Antibody Fv variants against an AlpA family regulator

The binder covered a surface made of an acidic, proline-containing loop, a short strand and neighbouring helices that carried both charged and hydrophobic side chains. That surface belonged to an AlpA family transcriptional regulator from Rhodobacterales, and the binder was an antibody Fv. No experiment stood behind these structures or binding outcomes; all were predictions.

Target sequence: MDKRLDNPLLEFRLITKMELMKVLSWSEASIDRRLREDPDFPQPLRLGRGSIRWRYDEVVRFIKQLPRAYDYGVCE

Starting design: VH: QVQLVQSGAEVKKPGSSVKVSCKASGYTFTSDNIHWVRQAPGQGLEWMGWIYPTSGTTYYNQRFKGRVTITADESTSTAYMELSSLRSEDTAVYYCARRVLTETWEMYWGQGTLVTVSS VL: DIVMTQTPLSLSVTPGQPASISCRSSQSLLSDLHTQELHWYLQKPGQSPQLLIYKASNRASGVPDRFSGSGSGTDFTLKISRVEAEDVGVYYCMQYVKSPITFGQGTKLEIK

Structure prediction before any mutation:
Amino acid sequence: MDKRLDNPLLEFRLITKMELMKVLSWSEASIDRRLREDPDFPQPLRLGRGSIRWRYDEVVRFIKQLPRAYDYGVCE
Amino acid sequence: QVQLVQSGAEVKKPGSSVKVSCKASGYTFTSDNIHWVRQAPGQGLEWMGWIYPTSGTTYYNQRFKGRVTITADESTSTAYMELSSLRSEDTAVYYCARRVLTETWEMYWGQGTLVTVSS
Amino acid sequence: DIVMTQTPLSLSVTPGQPASISCRSSQSLLSDLHTQELHWYLQKPGQSPQLLIYKASNRASGVPDRFSGSGSGTDFTLKISRVEAEDVGVYYCMQYVKSPITFGQGTKLEIK
């Protein structure tokens, strides 16, 4: 049994927009559109002075619910 | 099991405000969106807005023209919807609904809160 | 806003007979993740809405196999192969591809 789910420090990790873009391989424009339109897209925390961060656990949860390649027959 | 329990029915006069609560139990209040949907008597469902509780980010249906304010209090696991400048047309059952991100698609609804606006 | 149009708005069915409800959207409900973000709800008398079908064709947990969904893009269908008395209520389609979230007008199903 994988015990990584027992590590509470993963819940507190924050990532930047640049890191999120790398994790998803999405452009900044795609991130910004999803922030405005997609109710399921994780919303960032504001740290003041325009600084924003995403909770890593929320990003992981979003990724885990994404459709698998066999669900729609198109390229990844 | 996730449960959403809403505040009780209210009777309001035109021009006043109402604030409906939606308390989550049986889970840790999380980053999942809380949606608010209303249903006038004998009518369909009308989406009002959502809140992302950990960030406080909101999106409102423009049909309400700034009369709706949605908030959340993580310490009490409670979301709130306030509708101001009430009119008789605002008489409806108001639902909260929690979107849960799983490999399946899930959304849990509260029991509804009847708000009656009468002179 | 994406407009959702259901037909018929009312349906009276003899028990044991099939029923079919159409939902048409003003814009494609295919997300850029290639999922059909069209969901079907049943609201039984006096109850909150409950999920029947998610992402056009997937039955929610506990939903009998007499319910099925199909369609893509802008045209979707909910079918009940054999209507039972417990199926009475109002059926709504809902798009979840972008905010503002919108619903069809509802289809009231009655037993004849």
């Amino acid at each position: 049994m994988d015990k990584r789910l027992d590590n509470p420090l993963l819940e507190f990790r924050l990532i930047t927009k640049m890191e999120l873009m790398k994790v998803l391989s999405w452009s900044e424009a795609s991130i910004d559109r999803r922030l405005r339109e997609d109710p399921d897209f994780p919303q960032p925390l504001r740290l003041g002075r325009g600084s924003i961060r995403w909770r890593y656990d929320e990003v992981v949860r979003f990724i885990k619910q994404l459709p698998r390649a066999y669900d729609y027959g198109v390229c990844e | 099991q996730v449960q959403l329990v809403q505040s009780g029915a209210e009777v309001k006069k035109p021009g006043s405000s109402v604030k409906v609560s939606c308390k989550a139990s049986g889970y840790t209040f999380t980053s999942d969106n809380i949606h608010w949907v209303r249903q006038a008597p004998g009518q369909g469902l009308e989406w009002m807005g959502w809140i992302y509780p950990t960030s406080g980010t909101t999106y409102y249906n423009q049909r309400f023209k700034g009369r709706v304010t949605i908030t959340a209090d993580e310490s009490t696991s409670t979301a709130y919807m306030e509708l101001s400048s009430l009119r008789s047309e605002d008489t409806a059952v108001y639902y909260c609904a929690r979107r849960v991100l799983t490999e399946t698609w899930e959304m849990y609804w509260g029991q509804g809160t009847l708000v009656t606006v009468s002179s | 806003d994406i407009v959702m149009t259901q037909t018929p708005l009312s349906l009276s069915v003899t028990p044991g007979q099939p029923a079919s409800i159409s939902c048409r959207s003003s814009q494609s409900l295919l997300s850029d993740l290639h999922t059909q973000e069209l969901h079907w709800y049943l609201q039984k008398p006096g109850q909150s809405p409950q999920l029947l079908i998610y992402k056009a064709s997937n039955r929610a947990s506990g939903v009998p196999d007499r319910f099925s969904g199909s369609g893509s893009g802008t045209d979707f269908t909910l079918k009940i192969s054999r209507v039972e008395a417990e199926d009475v209520g109002v059926y709504y389609c809902m798009q979840y591809v972008k905010s503002p979230i919108t619903f069809g007008q509802g289809t009231k199903l009655e037993i004849k």

Residues were numbered sequentially along each chain, not by an antibody scheme. Each trial made its swaps on the best design so far, called the template.

Trial 1 combined heavy-chain T30S with light-chain T35G. T30 only grazed target R61, while T35, in CDR-L1, rested against target P67. There was reason to expect that the pair strengthened binding, and it became the template. G35 made little contact itself, but light-chain L33 traded target P67 for F62 and gained a backbone hydrogen bond to Y72, and light-chain H34 bonded to target D38. Glycine may have let the loop resettle, though neither swap was tested alone.

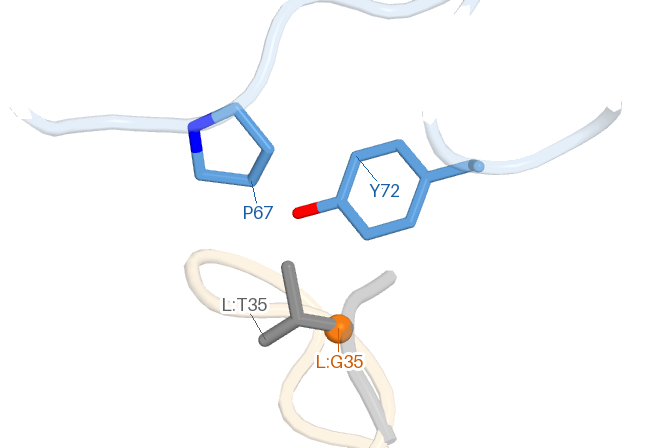
Light-chain T35G near target P67 and Y72, with the old side chain in gray, the new residue in orange and the target residues in blue. Each close-up shows one of several predicted models, with close polar atoms joined by dashes; some don't hold up in repeat predictions, and the text doesn't count them.

Trial 2 made light-chain H34V. The histidine lay against target D38 and F62, hydrogen-bonding to D38 and, through its backbone, to Y72. The variant was predicted to lose much of its affinity and was dropped. It could not be placed reliably on the target. Valine has neither a ring nor a polar group, so it probably could not serve an acid and an aromatic neighbour at once.

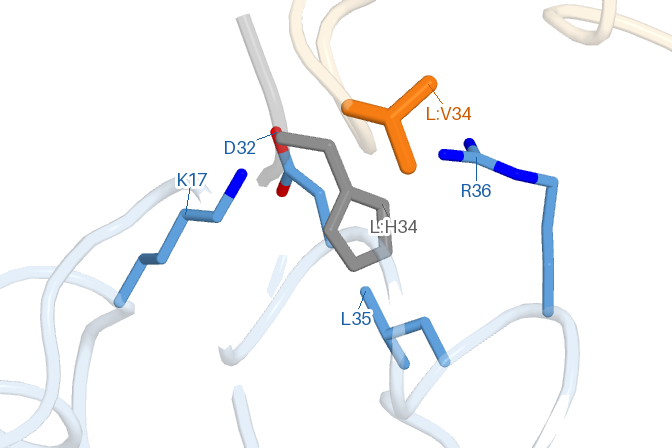
Light-chain H34V in superimposed models, with target K17, D32, L35 and R36.

Trial 3 paired heavy-chain T57N with light-chain V97L. T57, in CDR-H2, leaned on target Q43, and V97, in CDR-L3, brushed target E37, D38 and P39. The pair was modelled as favorable for binding and was carried forward. N57 kept the packing and added hydrogen bonds to target Q43, R46 and the backbone of P44, while L97 stayed peripheral. An amide seemed to suit this polar patch, but the gain could not be assigned to either swap.

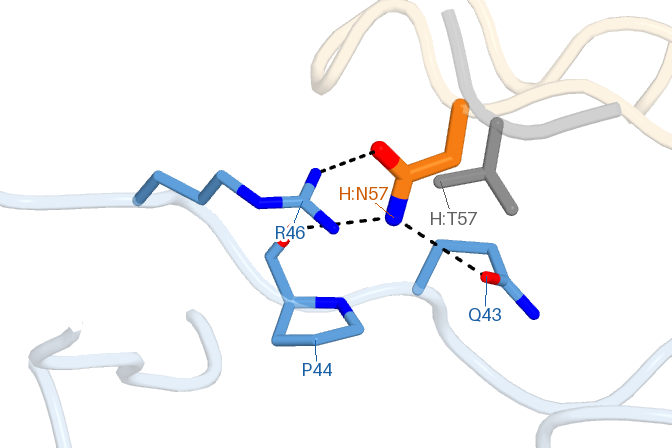
Heavy-chain T57N beside target Q43, P44 and R46.

Trial 4 made heavy-chain Y59D/L101H. Y59 scarcely reached target R36, whereas L101, in CDR-H3, sat against target D40, R61 and Q65. Introduced into the binder, the swaps gave a badly compromised predicted affinity and were discarded. D59 had no stable contact, and H101 bonded to target R61 but left Q65. Heavy-chain R99 and light-chain I101 also lost their packing against target D40 and P39, respectively. A polar ring may have fitted poorly in leucine's place, although D59 could have contributed.

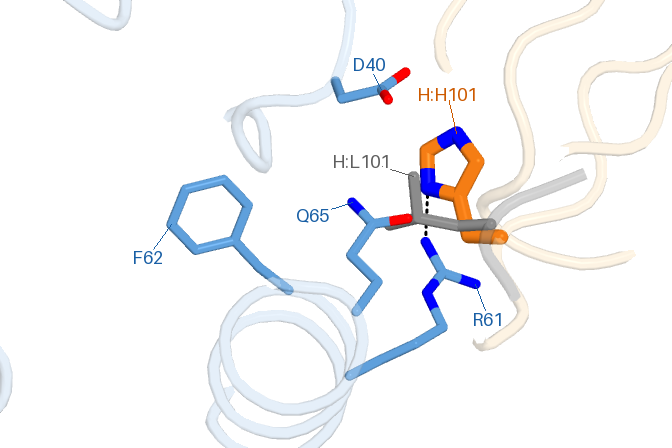
Heavy-chain L101H among target D40, R61, F62 and Q65.

Trial 5 changed the same leucine, with its contacts to target D40, R61 and Q65, by heavy-chain L101I alone. Compared with the template, its modelled binding was judged worse, so leucine stayed. Isoleucine kept D40 and Q65 but missed R61, and heavy-chain Y52 lost its hydrogen bond to target E58. Since the two side chains differ only in branching, shape apparently mattered beyond hydrophobicity.

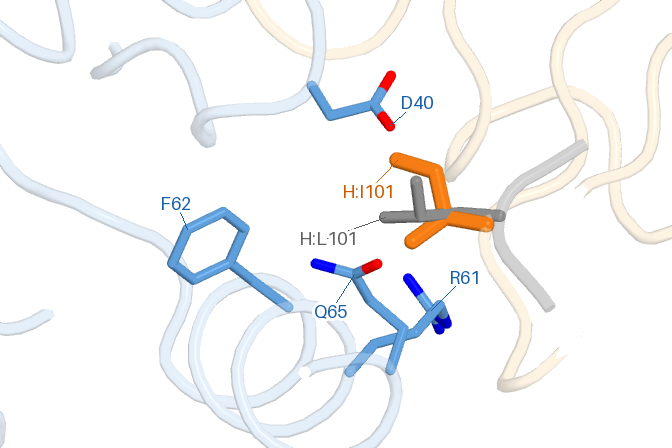
Heavy-chain L101I among target D40, R61, F62 and Q65.

Trial 6 made heavy-chain S31D in CDR-H1, where serine touched target E58 and hydrogen-bonded to R61. The variant's affinity was estimated to be lower than the template's, and it was set aside. D31 met R61 through packing and a backbone hydrogen bond, but formed no salt bridge and no longer touched E58. Repulsion from that glutamate may have outweighed any attraction to the arginine.

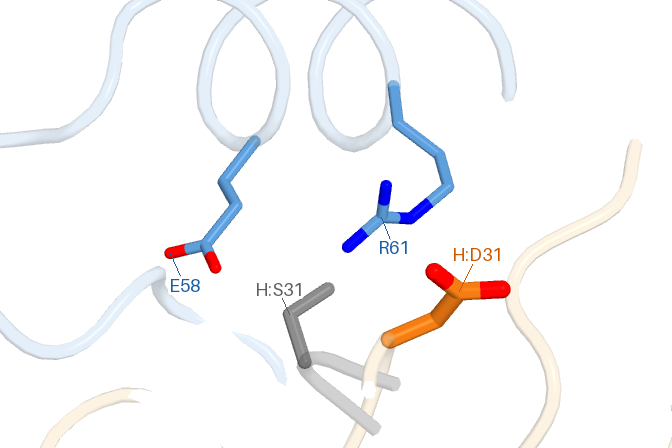
Heavy-chain S31D with target E58 and R61.

Trial 7 made light-chain G35L/Y96K. G35 had a backbone hydrogen bond to target Y72, and Y96, in CDR-L3, covered target P39 and D40 while hydrogen-bonding to D40. There was reason to expect far weaker binding, and the template stood. No dependable binding arrangement emerged, so contacts could not explain the result. Losing glycine's flexibility, tyrosine's ring or both could have been responsible.

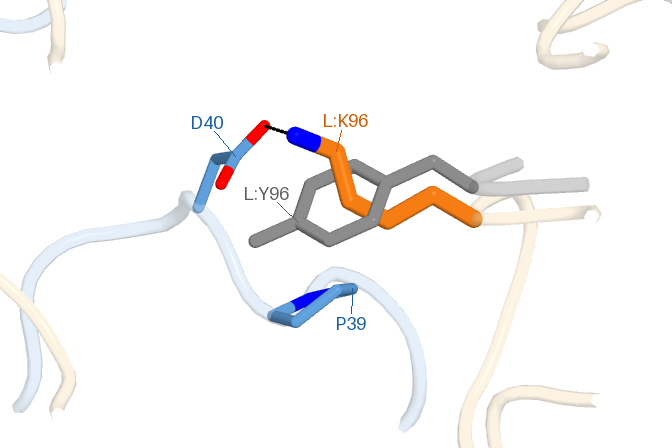
Light-chain Y96K with target P39 and D40.

Trial 8 joined heavy-chain W50I to light-chain L33I. W50 lay on target Q43, and L33 nestled among target W26, R34, F62 and L66. The variant was predicted to keep roughly the affinity of the template, which was retained. I33 held the same partners, suggesting that this largely hydrophobic patch accepted either isomer. I50 made almost no contact, but heavy-chain Y52 moved from target P42 and E58 to P39, and heavy-chain N33 bonded to target D40, perhaps in compensation.

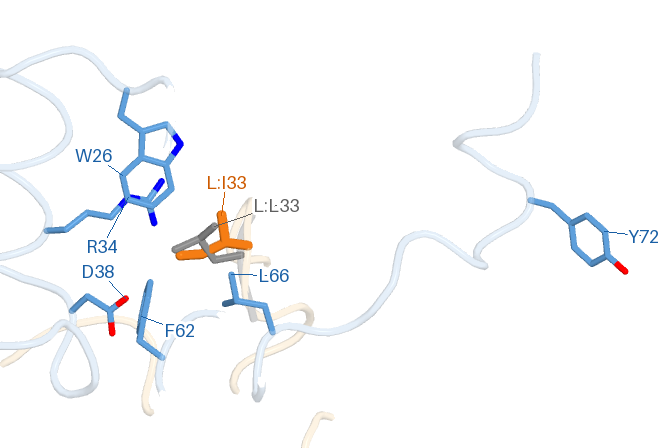
Light-chain L33I among target W26, R34, D38, F62, L66 and Y72.

Trial 9 made light-chain Y96P, replacing the tyrosine that covered target P39 and bonded to D40. The swap was computed to be unfavorable for binding and was not kept. Proline only skimmed P39, and heavy-chain R99 lost its packing against target D40. Heavy-chain W105 gained contact with target P39, but this apparently did not make up for the missing ring and hydroxyl.

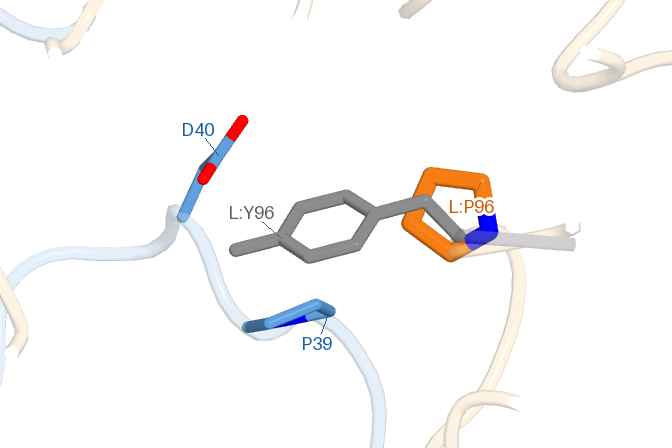
Light-chain Y96P with target P39 and D40.

Trial 10 made heavy-chain N33R in CDR-H1, where asparagine hydrogen-bonded to the backbone of target P39. Once introduced, the swap gave an improved predicted affinity, and the variant became the template. R33 kept that bond, added another to the backbone of target F41 and lay along P39 and D40. Arginine's length and hydrogen-bond donors probably suited the loop's exposed carbonyls, and its charge may have complemented the acidic surroundings.

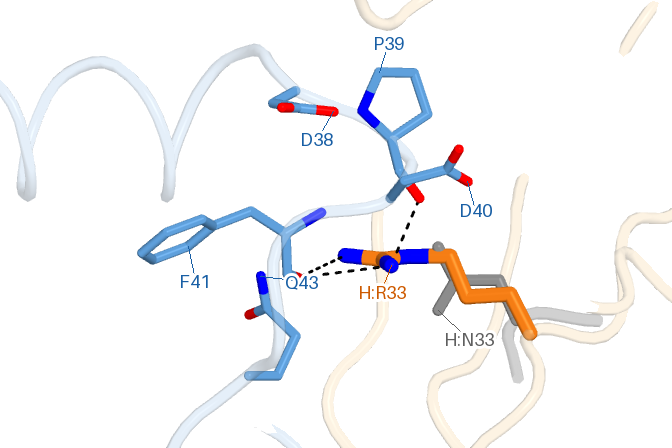
Heavy-chain N33R beside target D38, P39, D40, F41 and Q43.

Trial 11 combined heavy-chain R33Q with light-chain H34N. R33 held the backbone of target P39 and F41, while H34 bonded to target D38 and touched F62. Set against the template, the variant's predicted binding was judged far worse, and both swaps were dropped. Its position on the target was too uncertain to read contacts from. Smaller neutral amides seemed inadequate at one or both sites.

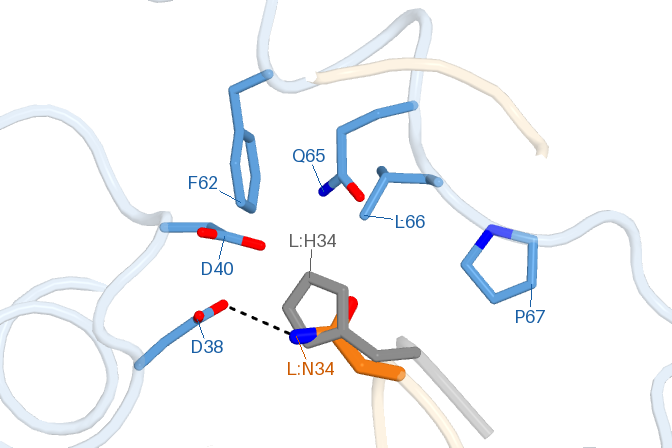
Light-chain H34N with target D38, D40, F62, Q65, L66 and P67.

Trial 12 made heavy-chain R33I/T102L. Besides its backbone bonds, R33 rested on target P39 and D40, while T102, in CDR-H3, grazed target Q65. Affinity was estimated to be far below that of the template, which stayed. I33 touched only D40, L102 remained marginal, and the binder shifted, losing the salt bridge from heavy-chain D32 to target R61. The loss of arginine's hydrogen bonds was a plausible cause, though it was not isolated.

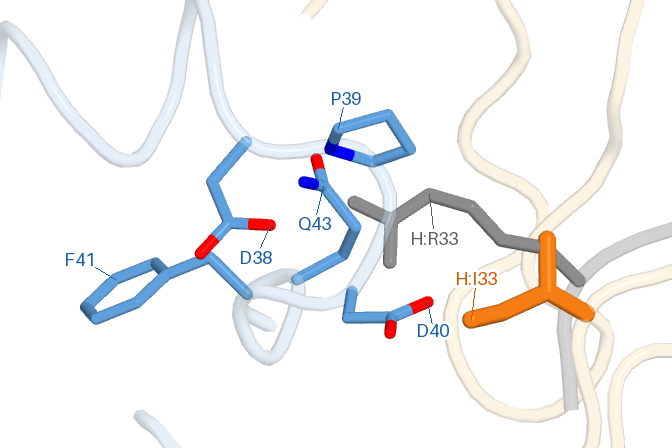
Heavy-chain R33I beside target D38, P39, D40, F41 and Q43.

Trial 13 made heavy-chain T54S/T102G. T54, in CDR-H2, hydrogen-bonded to target E58, and T102 hardly met target Q65. There was reason to expect neither stronger nor weaker binding, so the template was unchanged. S54 preserved the bond, suggesting that a hydroxyl was enough. Light-chain D32 gained a salt bridge to target R33, while light-chain K98 and S99 lost contacts with target E37.

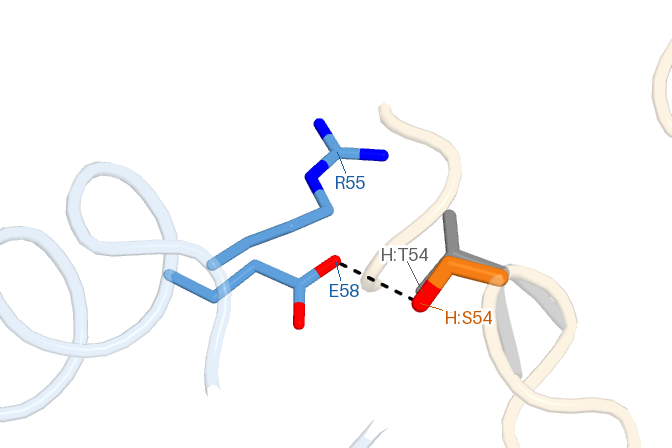
Heavy-chain T54S with target R55 and E58.

Trial 14 made light-chain L97V, restoring the starting residue where leucine brushed target E37, D38 and P39. The variant was expected to retain about the template's affinity, and L97 stayed. Valine made the same glancing contacts, so the position probably contributed little directly.

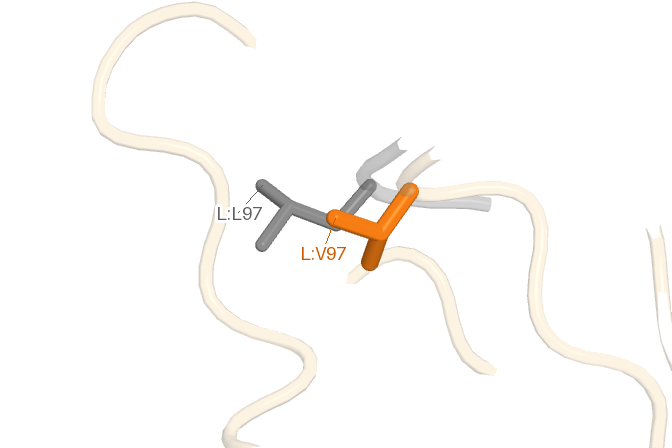
Close-up of light-chain L97V.

Trial 15 made heavy-chain N57T, another return to a starting residue. N57 hydrogen-bonded to target Q43, R46 and the backbone of P44. The swap was modelled as neutral for binding, and N57 remained. Threonine kept only the packing against Q43, so those bonds seemed to add little, perhaps because water could replace them. Neither swap from trial 3 appeared individually necessary in this template, and the contacts did not explain their earlier joint gain.

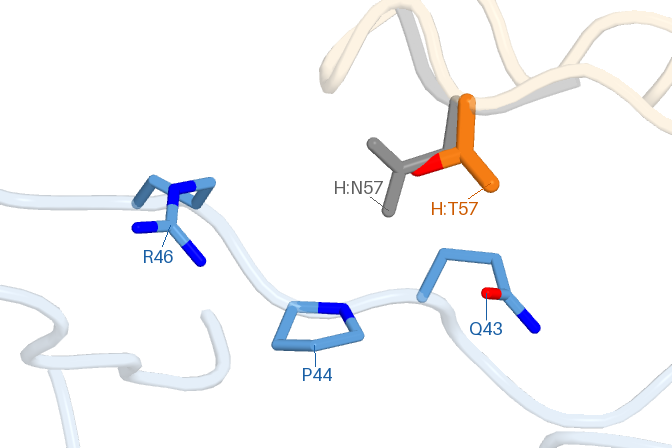
Heavy-chain N57T beside target Q43, P44 and R46.

Trial 16 made light-chain L97H, again at the fringe of target E37, D38 and P39. Placed in the binder, it left the computed affinity essentially conserved and was not adopted. Histidine engaged those residues as faintly as leucine and valine had, which fitted a tolerant position at the edge of the interface.

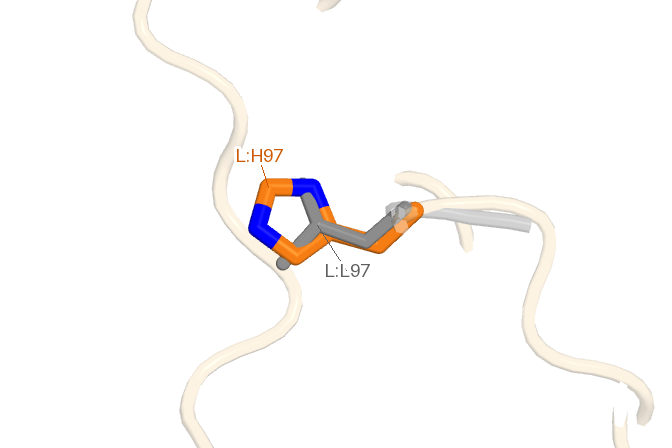
Close-up of light-chain L97H.

Trial 17 paired heavy-chain R33F with light-chain L97Q. R33 bonded to the backbone of target P39 and F41, while L97 skimmed target E37 to P39. Weighed against the template, the variant's modelled binding was judged far worse, and it was rejected. No reliable placement was found. Phenylalanine cannot supply arginine's hydrogen bonds or charge, and light-chain position 97 had tolerated other residues, so R33F was the likelier cause, although neither swap was tried alone.

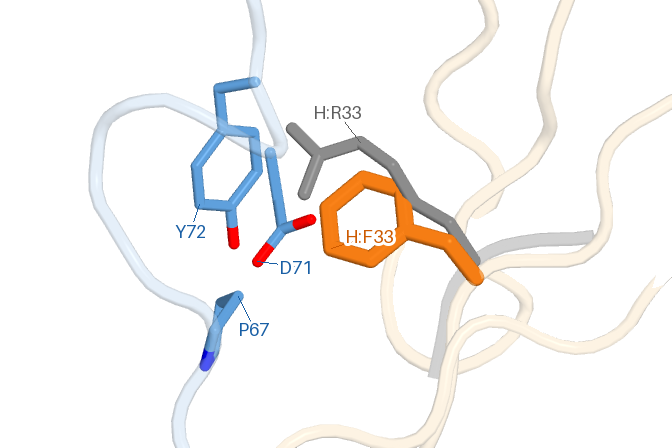
Heavy-chain R33F in superimposed models, with target P67, D71 and Y72.

The best design overall was the template from trial 10, carrying heavy-chain T30S/N33R/T57N and light-chain T35G/V97L. Its predicted binding was far better than that of the starting design, and its interface was modelled with moderate confidence.

Final design: VH: QVQLVQSGAEVKKPGSSVKVSCKASGYTFSSDRIHWVRQAPGQGLEWMGWIYPTSGNTYYNQRFKGRVTITADESTSTAYMELSSLRSEDTAVYYCARRVLTETWEMYWGQGTLVTVSS VL: DIVMTQTPLSLSVTPGQPASISCRSSQSLLSDLHGQELHWYLQKPGQSPQLLIYKASNRASGVPDRFSGSGSGTDFTLKISRVEAEDVGVYYCMQYLKSPITFGQGTKLEIK

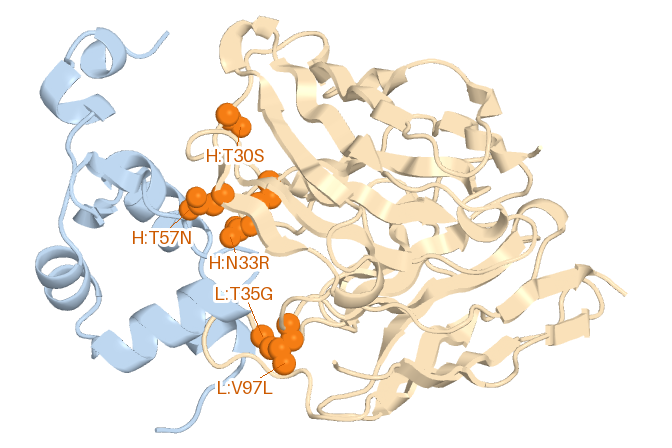
The whole final complex, with the target in pale blue, the binder in pale orange and the side chains that differ from the start as orange spheres.

The predictions favored a binder that closely surrounded the target loop from D38 to F41. That meant arginine at heavy-chain 33 to reach the loop's backbone, tyrosine at light-chain 96 to cover target P39 and bond to D40, leucine at heavy-chain 101 against target D40 and Q65, and histidine at light-chain 34 between target D38 and F62. Heavy-chain R99 and D32 formed salt bridges to target D40 and R61, respectively, but were never varied.

Around that core, the favored design had small hydroxyl side chains at heavy-chain 31 and 54 near target E58, an aliphatic residue at light-chain 33 against target W26, F62 and L66, and a possibly helpful glycine at light-chain 35. Heavy-chain 57 and light-chain 97 allowed some choice. The predictions argued against an acid at heavy-chain 31, beta-branched residues at heavy-chain 101 or light-chain 34, and removal of the ring at light-chain 96. Every variant that gave up heavy-chain R33, always alongside another swap, was predicted to bind far more weakly.